# Fitting a helical minibinder to a DUF4402 surface

How does a helix settle against a surface that mixes greasy side chains, polar groups and negative charge? On this target, a DUF4402 domain-containing protein from Alphaproteobacteria, the strands set leucines beside threonines, asparagine and glutamate, while the surrounding loops add methionines and more acids. Burying carbon is generally favorable, but polar groups that lose their water need new partners.

Target sequence: MTIFSTMRRAGIPVLACLLALPALADEPGGLVTGSFGDQPLELTVAPELSGATIIGNYADASLLASQMEGDQGPVNLELTINGELPAPGEMALTITFARDMGRNWTGDQDSLTLTLEEFTPGDGIVALKGTLTGQVSGGPSSETRPVTFSFDTRLEELD

Starting binder, 66 residues: RRPRAPEVRRRIRELVAENGDPGMTEEERARLVDRIHDRLVEEYGISGPQTKSALFFLVNKAVAAL

Here is the predicted structure of the unmutated complex.
Amino acid sequence: MTIFSTMRRAGIPVLACLLALPALADEPGGLVTGSFGDQPLELTVAPELSGATIIGNYADASLLASQMEGDQGPVNLELTINGELPAPGEMALTITFARDMGRNWTGDQDSLTLTLEEFTPGDGIVALKGTLTGQVSGGPSSETRPVTFSFDTRLEELD
Amino acid sequence: RRPRAPEVRRRIRELVAENGDPGMTEEERARLVDRIHDRLVEEYGISGPQTKSALFFLVNKAVAAL
């Protein structure tokens, strides 16, 4: 049983754990888990910095997640997804390590495959679930790394 | 009422433009991140380690764009 960070201590007290499994499904947040090369990563969505819009069948999402500490220090992941559901055709992934801020590891639909399991609006939230697999590139020599990520997130629905 | 992500991102860029400098050292950028985090807590009630970690990256990106 895990008691979460300062923000969750203020917003989701021990009482939530006493009553039931956490009811976090109705609040923005979630996890992005997977690997960068051989390095496992577990990143938590920054809910105030992420969001999604659906207009008709066109989806537009911007997800920002971070891992505060790990063997390589803090890590940031930014994912954008754009296009018509159920298979948006455009995406961009950027991974940045705090200990190497000059090197962004990037990929897009040319090097990454997105599999959406869910992109569903409801009650001011967009449920965004799926996987992202492929390669990202970084540095002056276009060094590459394989990536595999699974995301299970809820983003604030934007106008 | 919770502020919207585009508004918060815009506010971060504004604060960097007002208080940052492209020649900032890593230490100066870290202090700027802390100040901007305090301002976001004050203005929006935004806090937490995920937000602060993400803010570090957003501030550095904005400084590089100055």

All structures and binding outcomes here are computed and await experimental testing. Each candidate makes substitutions in the incumbent, the best binder so far.

## Helix 1, its leading loop and helix 3

Q: True or false: compared with the starting design, R9Y/L58Y changes predicted binding very little.

A: False; predicted binding deteriorates. In the incumbent, R9 on helix 1 forms a salt bridge with target E78 and a hydrogen bond to the backbone of target L49. Binder L58, on helix 3, rests against target L49 and L64. The candidate cannot be placed reliably, so neither tyrosine can be singled out.

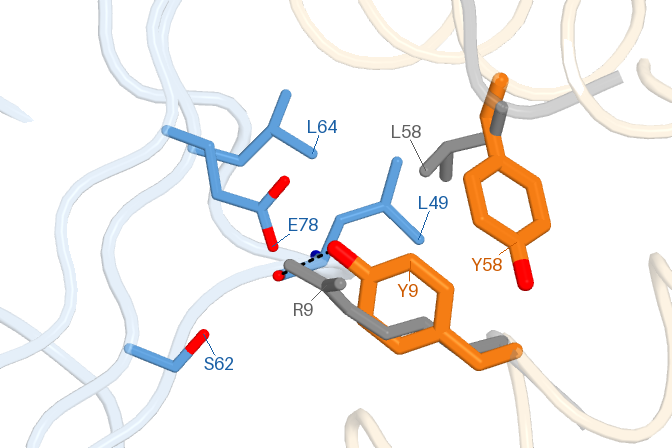
R9Y/L58Y near target L49, S62, L64 and E78, with old side chains gray, new ones orange and target residues blue. The close-ups each come from a single predicted structure, whose polar contacts are dashed; the discussion ignores those that don't recur across predictions.

Q: What is the predicted binding outcome of R2D?

A: A reduction. Either side chain at this binder loop position only grazes target E156. Aspartate may be less welcome near an acidic surface, but the contacts do not explain the loss.

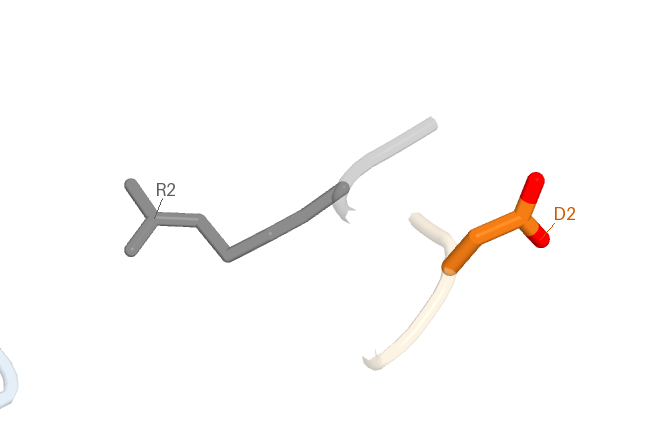
R2D, with the old binder overlaid on the new pose and no target residue close enough to draw.

Q: Is the Q50M/L58F candidate predicted to bind worse than the incumbent?

A: Yes, worse. On helix 3, position 50 moves from target T44 to E48 and L49. Binder F58 only brushes target L64, and binder A54 loses its contact there. Poorer packing around that leucine is a plausible cause, though either substitution could be responsible.

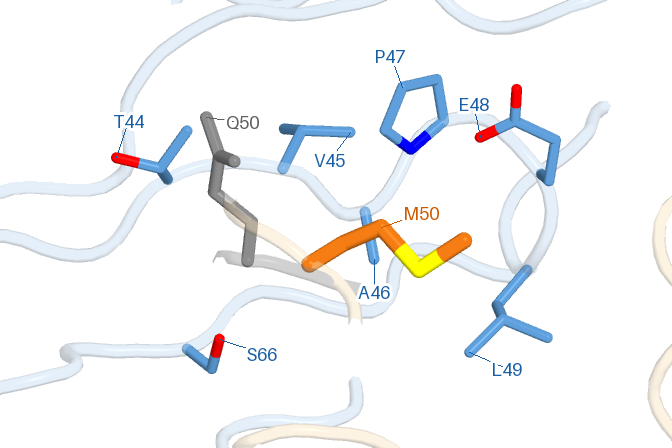
Q50M beside target T44 through L49 and S66.

Q: Would A5N be a step backward for this binder?

A: Yes, modelled binding worsens. A5 on helix 1 nestles against target L49 and S50. Asparagine trades that packing for a hydrogen bond to the target L49 backbone, and binder P6, F57 and L58 each lose a contact. The larger polar group may nudge the binder out of position.

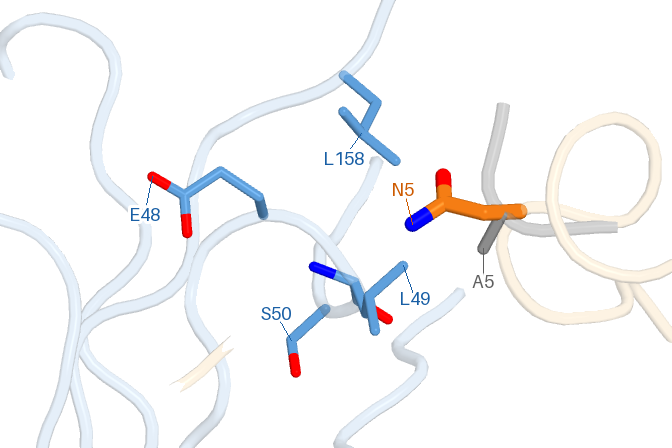
A5N near target E48, L49, S50 and L158, with the old binder overlaid on the new pose.

Q: True or false: P3K/R9W leaves predicted binding nearly unchanged.

A: False; predicted binding declines. Binder P3, in the leading loop, scarcely reaches target E156, while binder R9 engages target L49 and E78. No dependable pose emerges for the candidate. Both aromatics at position 9 have now fared this way, suggesting trouble with bulk, although neither is tested alone.

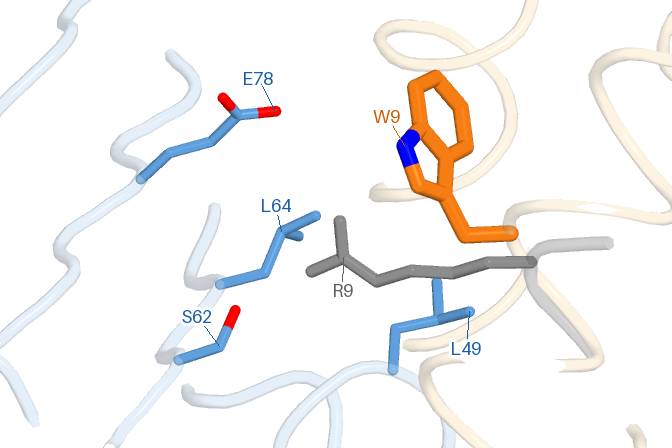
R9W near target L49, S62, L64 and E78.

## Helix 3 across the strands

Q: What does G48D/F57L do to predicted binding?

A: It brings a large improvement, and this candidate becomes the incumbent. F57 on helix 3 lies against target P74, V75, N76, T96, A98 and M101, whereas leucine sits along the strands at target N76, L77, E78, T94 and T96. Binder S53 gains a backbone hydrogen bond to target N76, suggesting that the smaller residue lets the helix seat better.

In the binder loop, G48 has no stable contact, and D48 puts negative charge near target E48. That looks unhelpful, but the paired substitutions must share the credit.

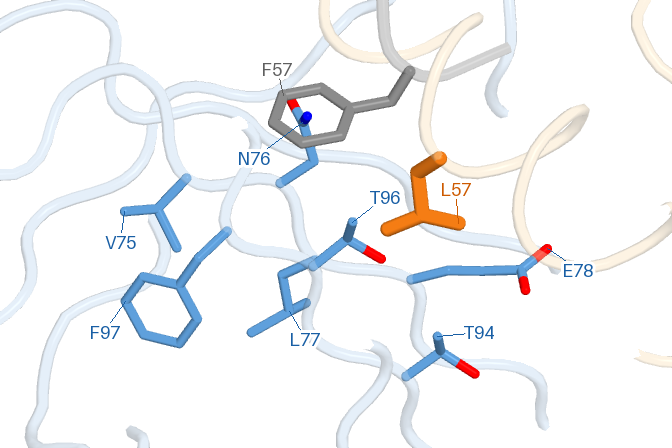
F57L among target N76, L77, E78, T94 and T96.

Q: Is S53E/A54L expected to bind worse than the new incumbent?

A: Yes, worse. On helix 3, S53 and the backbone of A54 hydrogen-bond to target N76. The replacements lose those bonds: E53 touches target M68 and P74, and L54 spreads over target A46, L64, A65, S66 and N76. Larger side chains probably prop the helix away from its polar partner.

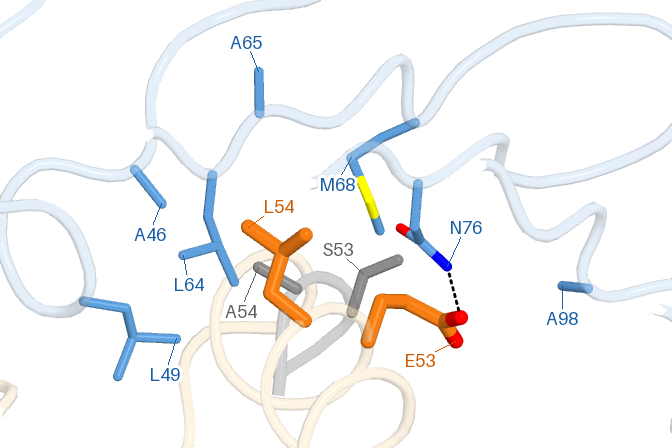
S53E/A54L near target A46, L64, A65, M68 and N76.

Q: Would S53Y/L57S set this binder back?

A: Yes, predicted binding worsens greatly. Binder Y53 packs widely, including against target M68, P74 and M101, and hydrogen-bonds to the target backbone. However, binder S57 retains only target N76 from leucine's patch, and positions 53 and 54 lose their hydrogen bonds to that asparagine. The new contacts apparently cannot replace the fit against the strands.

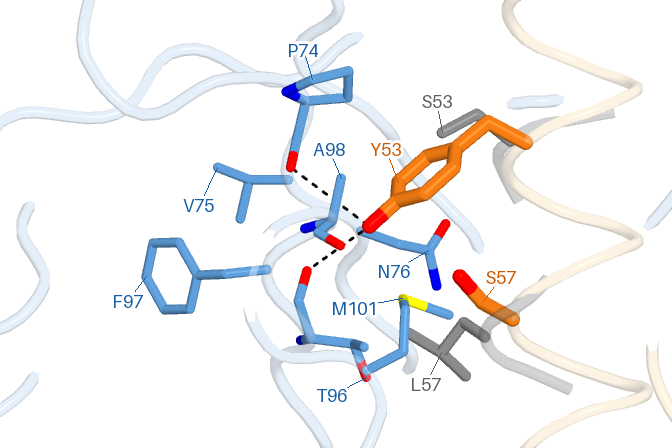
S53Y/L57S near target P74, N76, T96, A98 and M101.

Q: True or false: R4K/L57I makes little difference to computed binding.

A: False; computed binding deteriorates sharply. Lysine in the binder's leading loop keeps arginine's salt bridge to target E156. Isoleucine keeps leucine's partners and adds target L64. These contacts do not explain the drop. Isoleucine's branch near the backbone may suit helix 3 poorly, but its effect is not isolated.

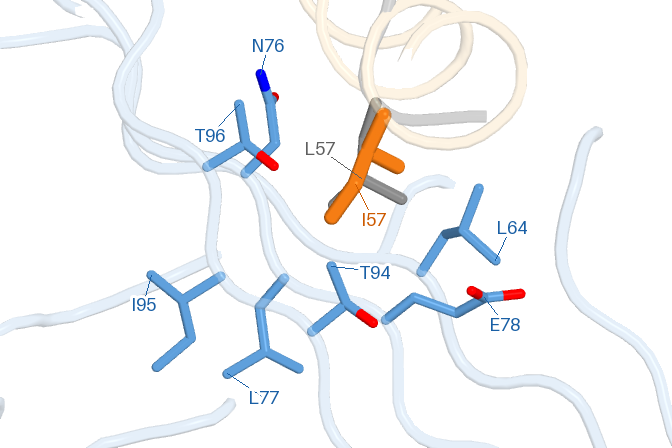
L57I among target L64, N76, L77, E78, T94 and T96.

## The start of helix 3 and the target's acidic loops

Q: What is the modelled binding outcome of T51S?

A: An improvement, and T51S is carried forward. On helix 3, threonine hydrogen-bonds to target E48 and touches target L49. Serine contacts both and bonds to the target E48 backbone. Binder S47 and D48 gain backbone hydrogen bonds to that glutamate, though binder Q50 loses its bonds to target T44 and V45. Removing a methyl group seems to let the two loops draw together.

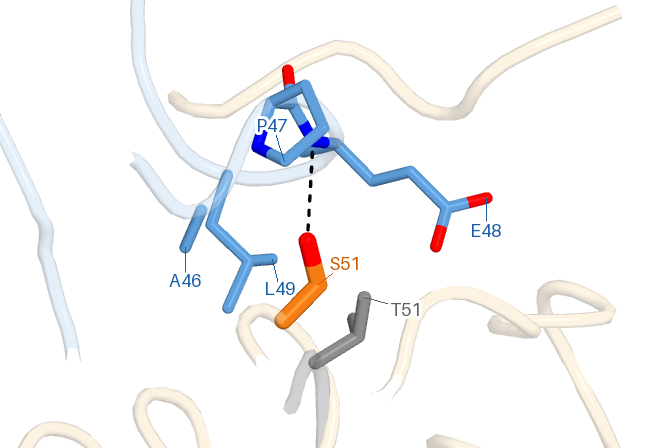
T51S beside target A46, P47, E48 and L49.

Q: Is R4K alone predicted to bind worse than the incumbent?

A: Yes, worse. Binder R4 now only skims target D159. Lysine makes a salt bridge to target E156, bonds to the target E157 backbone and touches target L158. Meanwhile, binder S47 and D48 lose their backbone bonds to target E48, so the local gain may cost a better fit elsewhere.

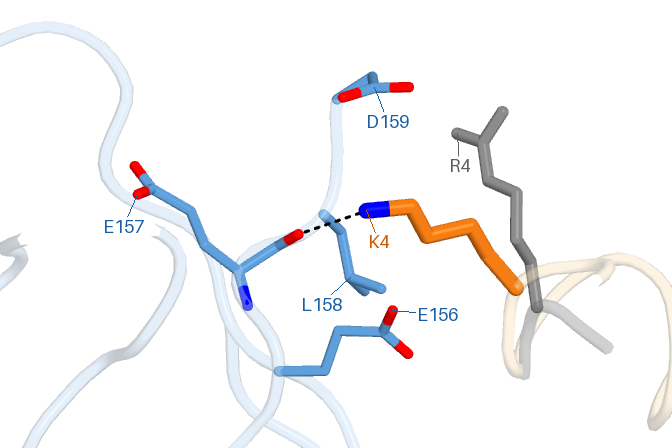
R4K beside target E156, E157, L158 and D159.

Q: Would S51V be a step backward?

A: Yes, expected binding worsens. Valine still touches target L49 but has no hydroxyl for the target E48 backbone. Binder S47 also loses its bond to target E48, and binder D48 leaves target P47. Both the missing hydroxyl and the return of a threonine-like branch may matter.

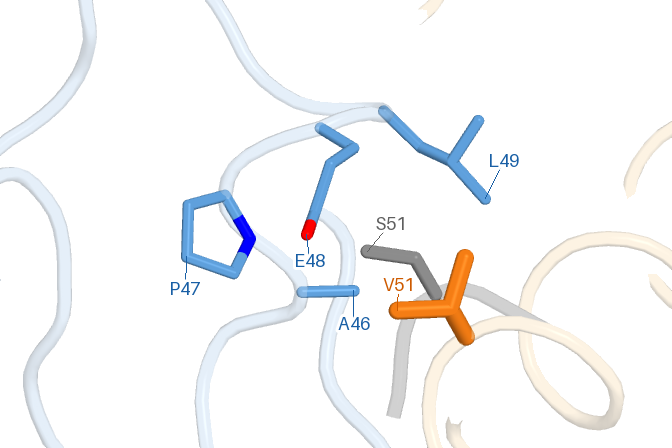
S51V beside target A46, P47, E48 and L49.

Q: True or false: Q50L/S53E changes predicted binding very little.

A: False; predicted binding falls steeply. In the incumbent, Q50 lies against target T44, A46, S66 and M68, and S53 hydrogen-bonds to target N76. The candidate's placement is too uncertain to interpret. S53E has now appeared in two setbacks, each time with another substitution.

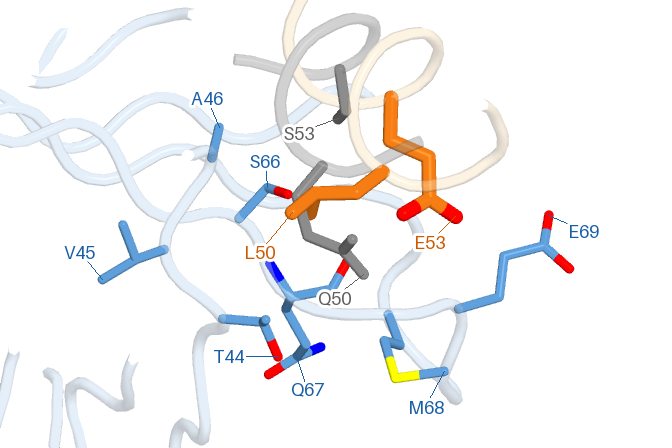
Q50L/S53E near target T44, A46, S66 and M68.

## Around target E78 and the neighboring loops

Q: What is the computed binding outcome of R9Q?

A: No meaningful shift, so the incumbent stays. On helix 1, glutamine gives up the salt bridge and only grazes target S62 and E78. The ion pair seems to contribute little, perhaps because water competes for both charges.

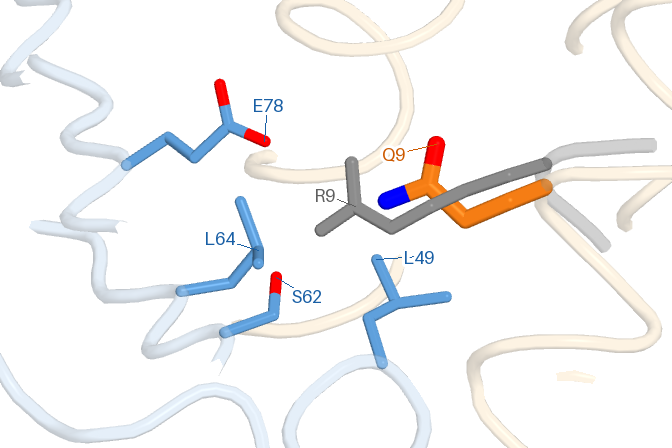
R9Q near target L49, S62, L64 and E78.

Q: Is the R9S/S47K candidate predicted to bind worse than the incumbent?

A: No, they are comparable, and the incumbent is kept. Binder S9 makes no lasting contact. In the binder loop, K47 preserves the bond to target E48, which uses the binder's backbone and so need not depend on serine. The pose shifts, with helix 1 losing packing as binder R4 gains a salt bridge to target D60; these changes may offset each other.

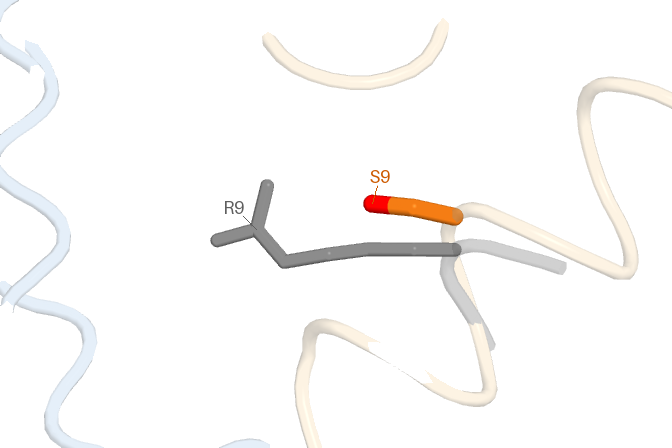
R9S, with the old binder overlaid on the new pose and no target residue within drawing range.

Q: Would F56Y/L57F be a step backward for this binder?

A: Yes, modelled binding worsens. On helix 3, F56 touches target M101, whereas tyrosine finds no steady partner. Binder F57 returns to the patch around target P74, A98 and M101, abandoning target L77, E78 and T94, and binder S53 loses its backbone bond to target N76. This supports a preference for leucine at 57, though F56Y may contribute.

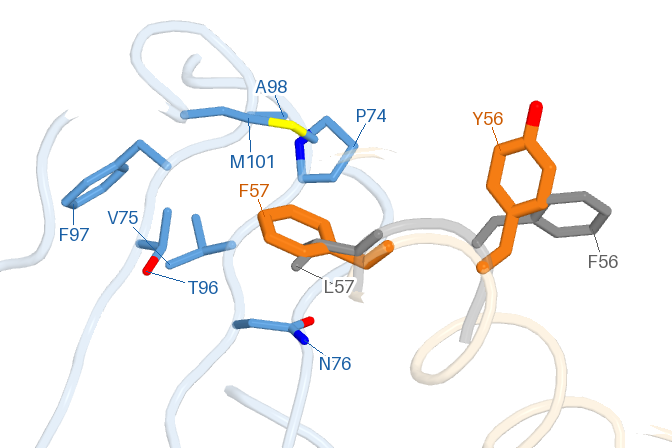
F56Y/L57F near target P74, N76, T96, A98 and M101, with the old binder overlaid on the new pose.

Q: True or false: S51R has little effect on predicted binding.

A: False; predicted binding deteriorates greatly. Despite its opposite charge, arginine merely touches target E48, losing serine's hydrogen bond and its contact with target L49. The backbone bonds from binder S47 and D48 also disappear. The long side chain probably holds the loops apart.

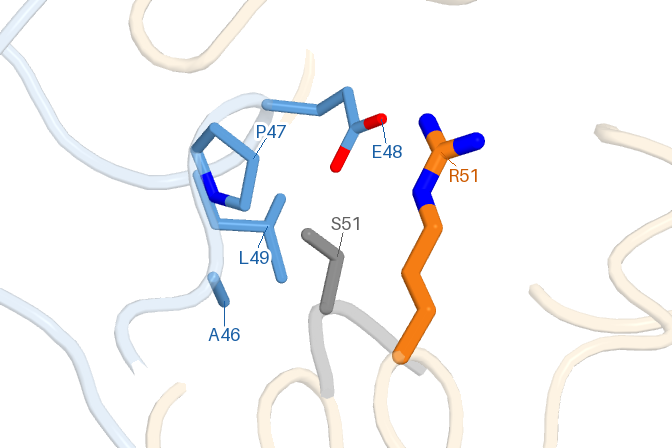
S51R beside target A46, P47, E48 and L49.

## The whole interface

The best design carries G48D/T51S/F57L. It is predicted to bind far better than the start, and its interface is modelled with confidence.

Final sequence: RRPRAPEVRRRIRELVAENGDPGMTEEERARLVDRIHDRLVEEYGISDPQSKSALFLLVNKAVAAL

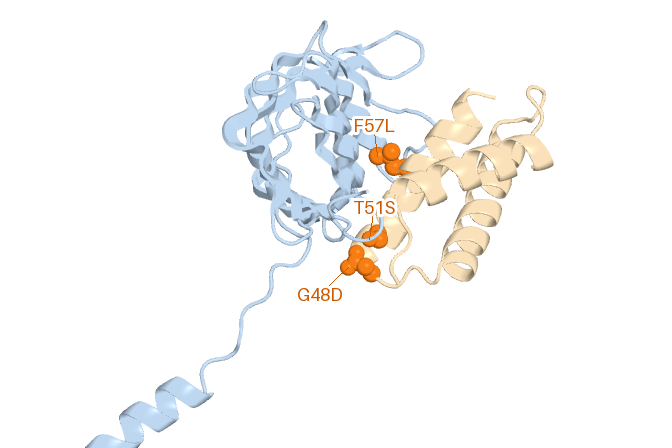
The final complex, with the target pale blue, the binder pale orange and the G48D/T51S/F57L side chains as orange spheres.

The predictions favor a closely seated helix 3. At binder position 57, they point to leucine lying across target N76, L77, E78, T94 and T96. Candidates with phenylalanine, isoleucine or serine there fare worse, though always with a second difference. Small residues at binder 53 and 54 preserve hydrogen bonds to target N76, with binder Q50, F56 and L58 packing around them.

The clearest isolated preference is for serine at binder 51: small, unbranched and able to bond to the target E48 backbone. Binder D48 is accommodated nearby despite its charge, but its separate value is unknown. Toward the binder's N terminus, the predictions favor keeping R2, R4 and A5, while the R9 salt bridge appears dispensable.

They disfavor branching or bulk at binder 51 and, less certainly, large residues at 53 and 54 or aromatics at 9 and 58. Above all, they argue against gaining local contacts at the expense of the backbone hydrogen bonds around target E48 and N76.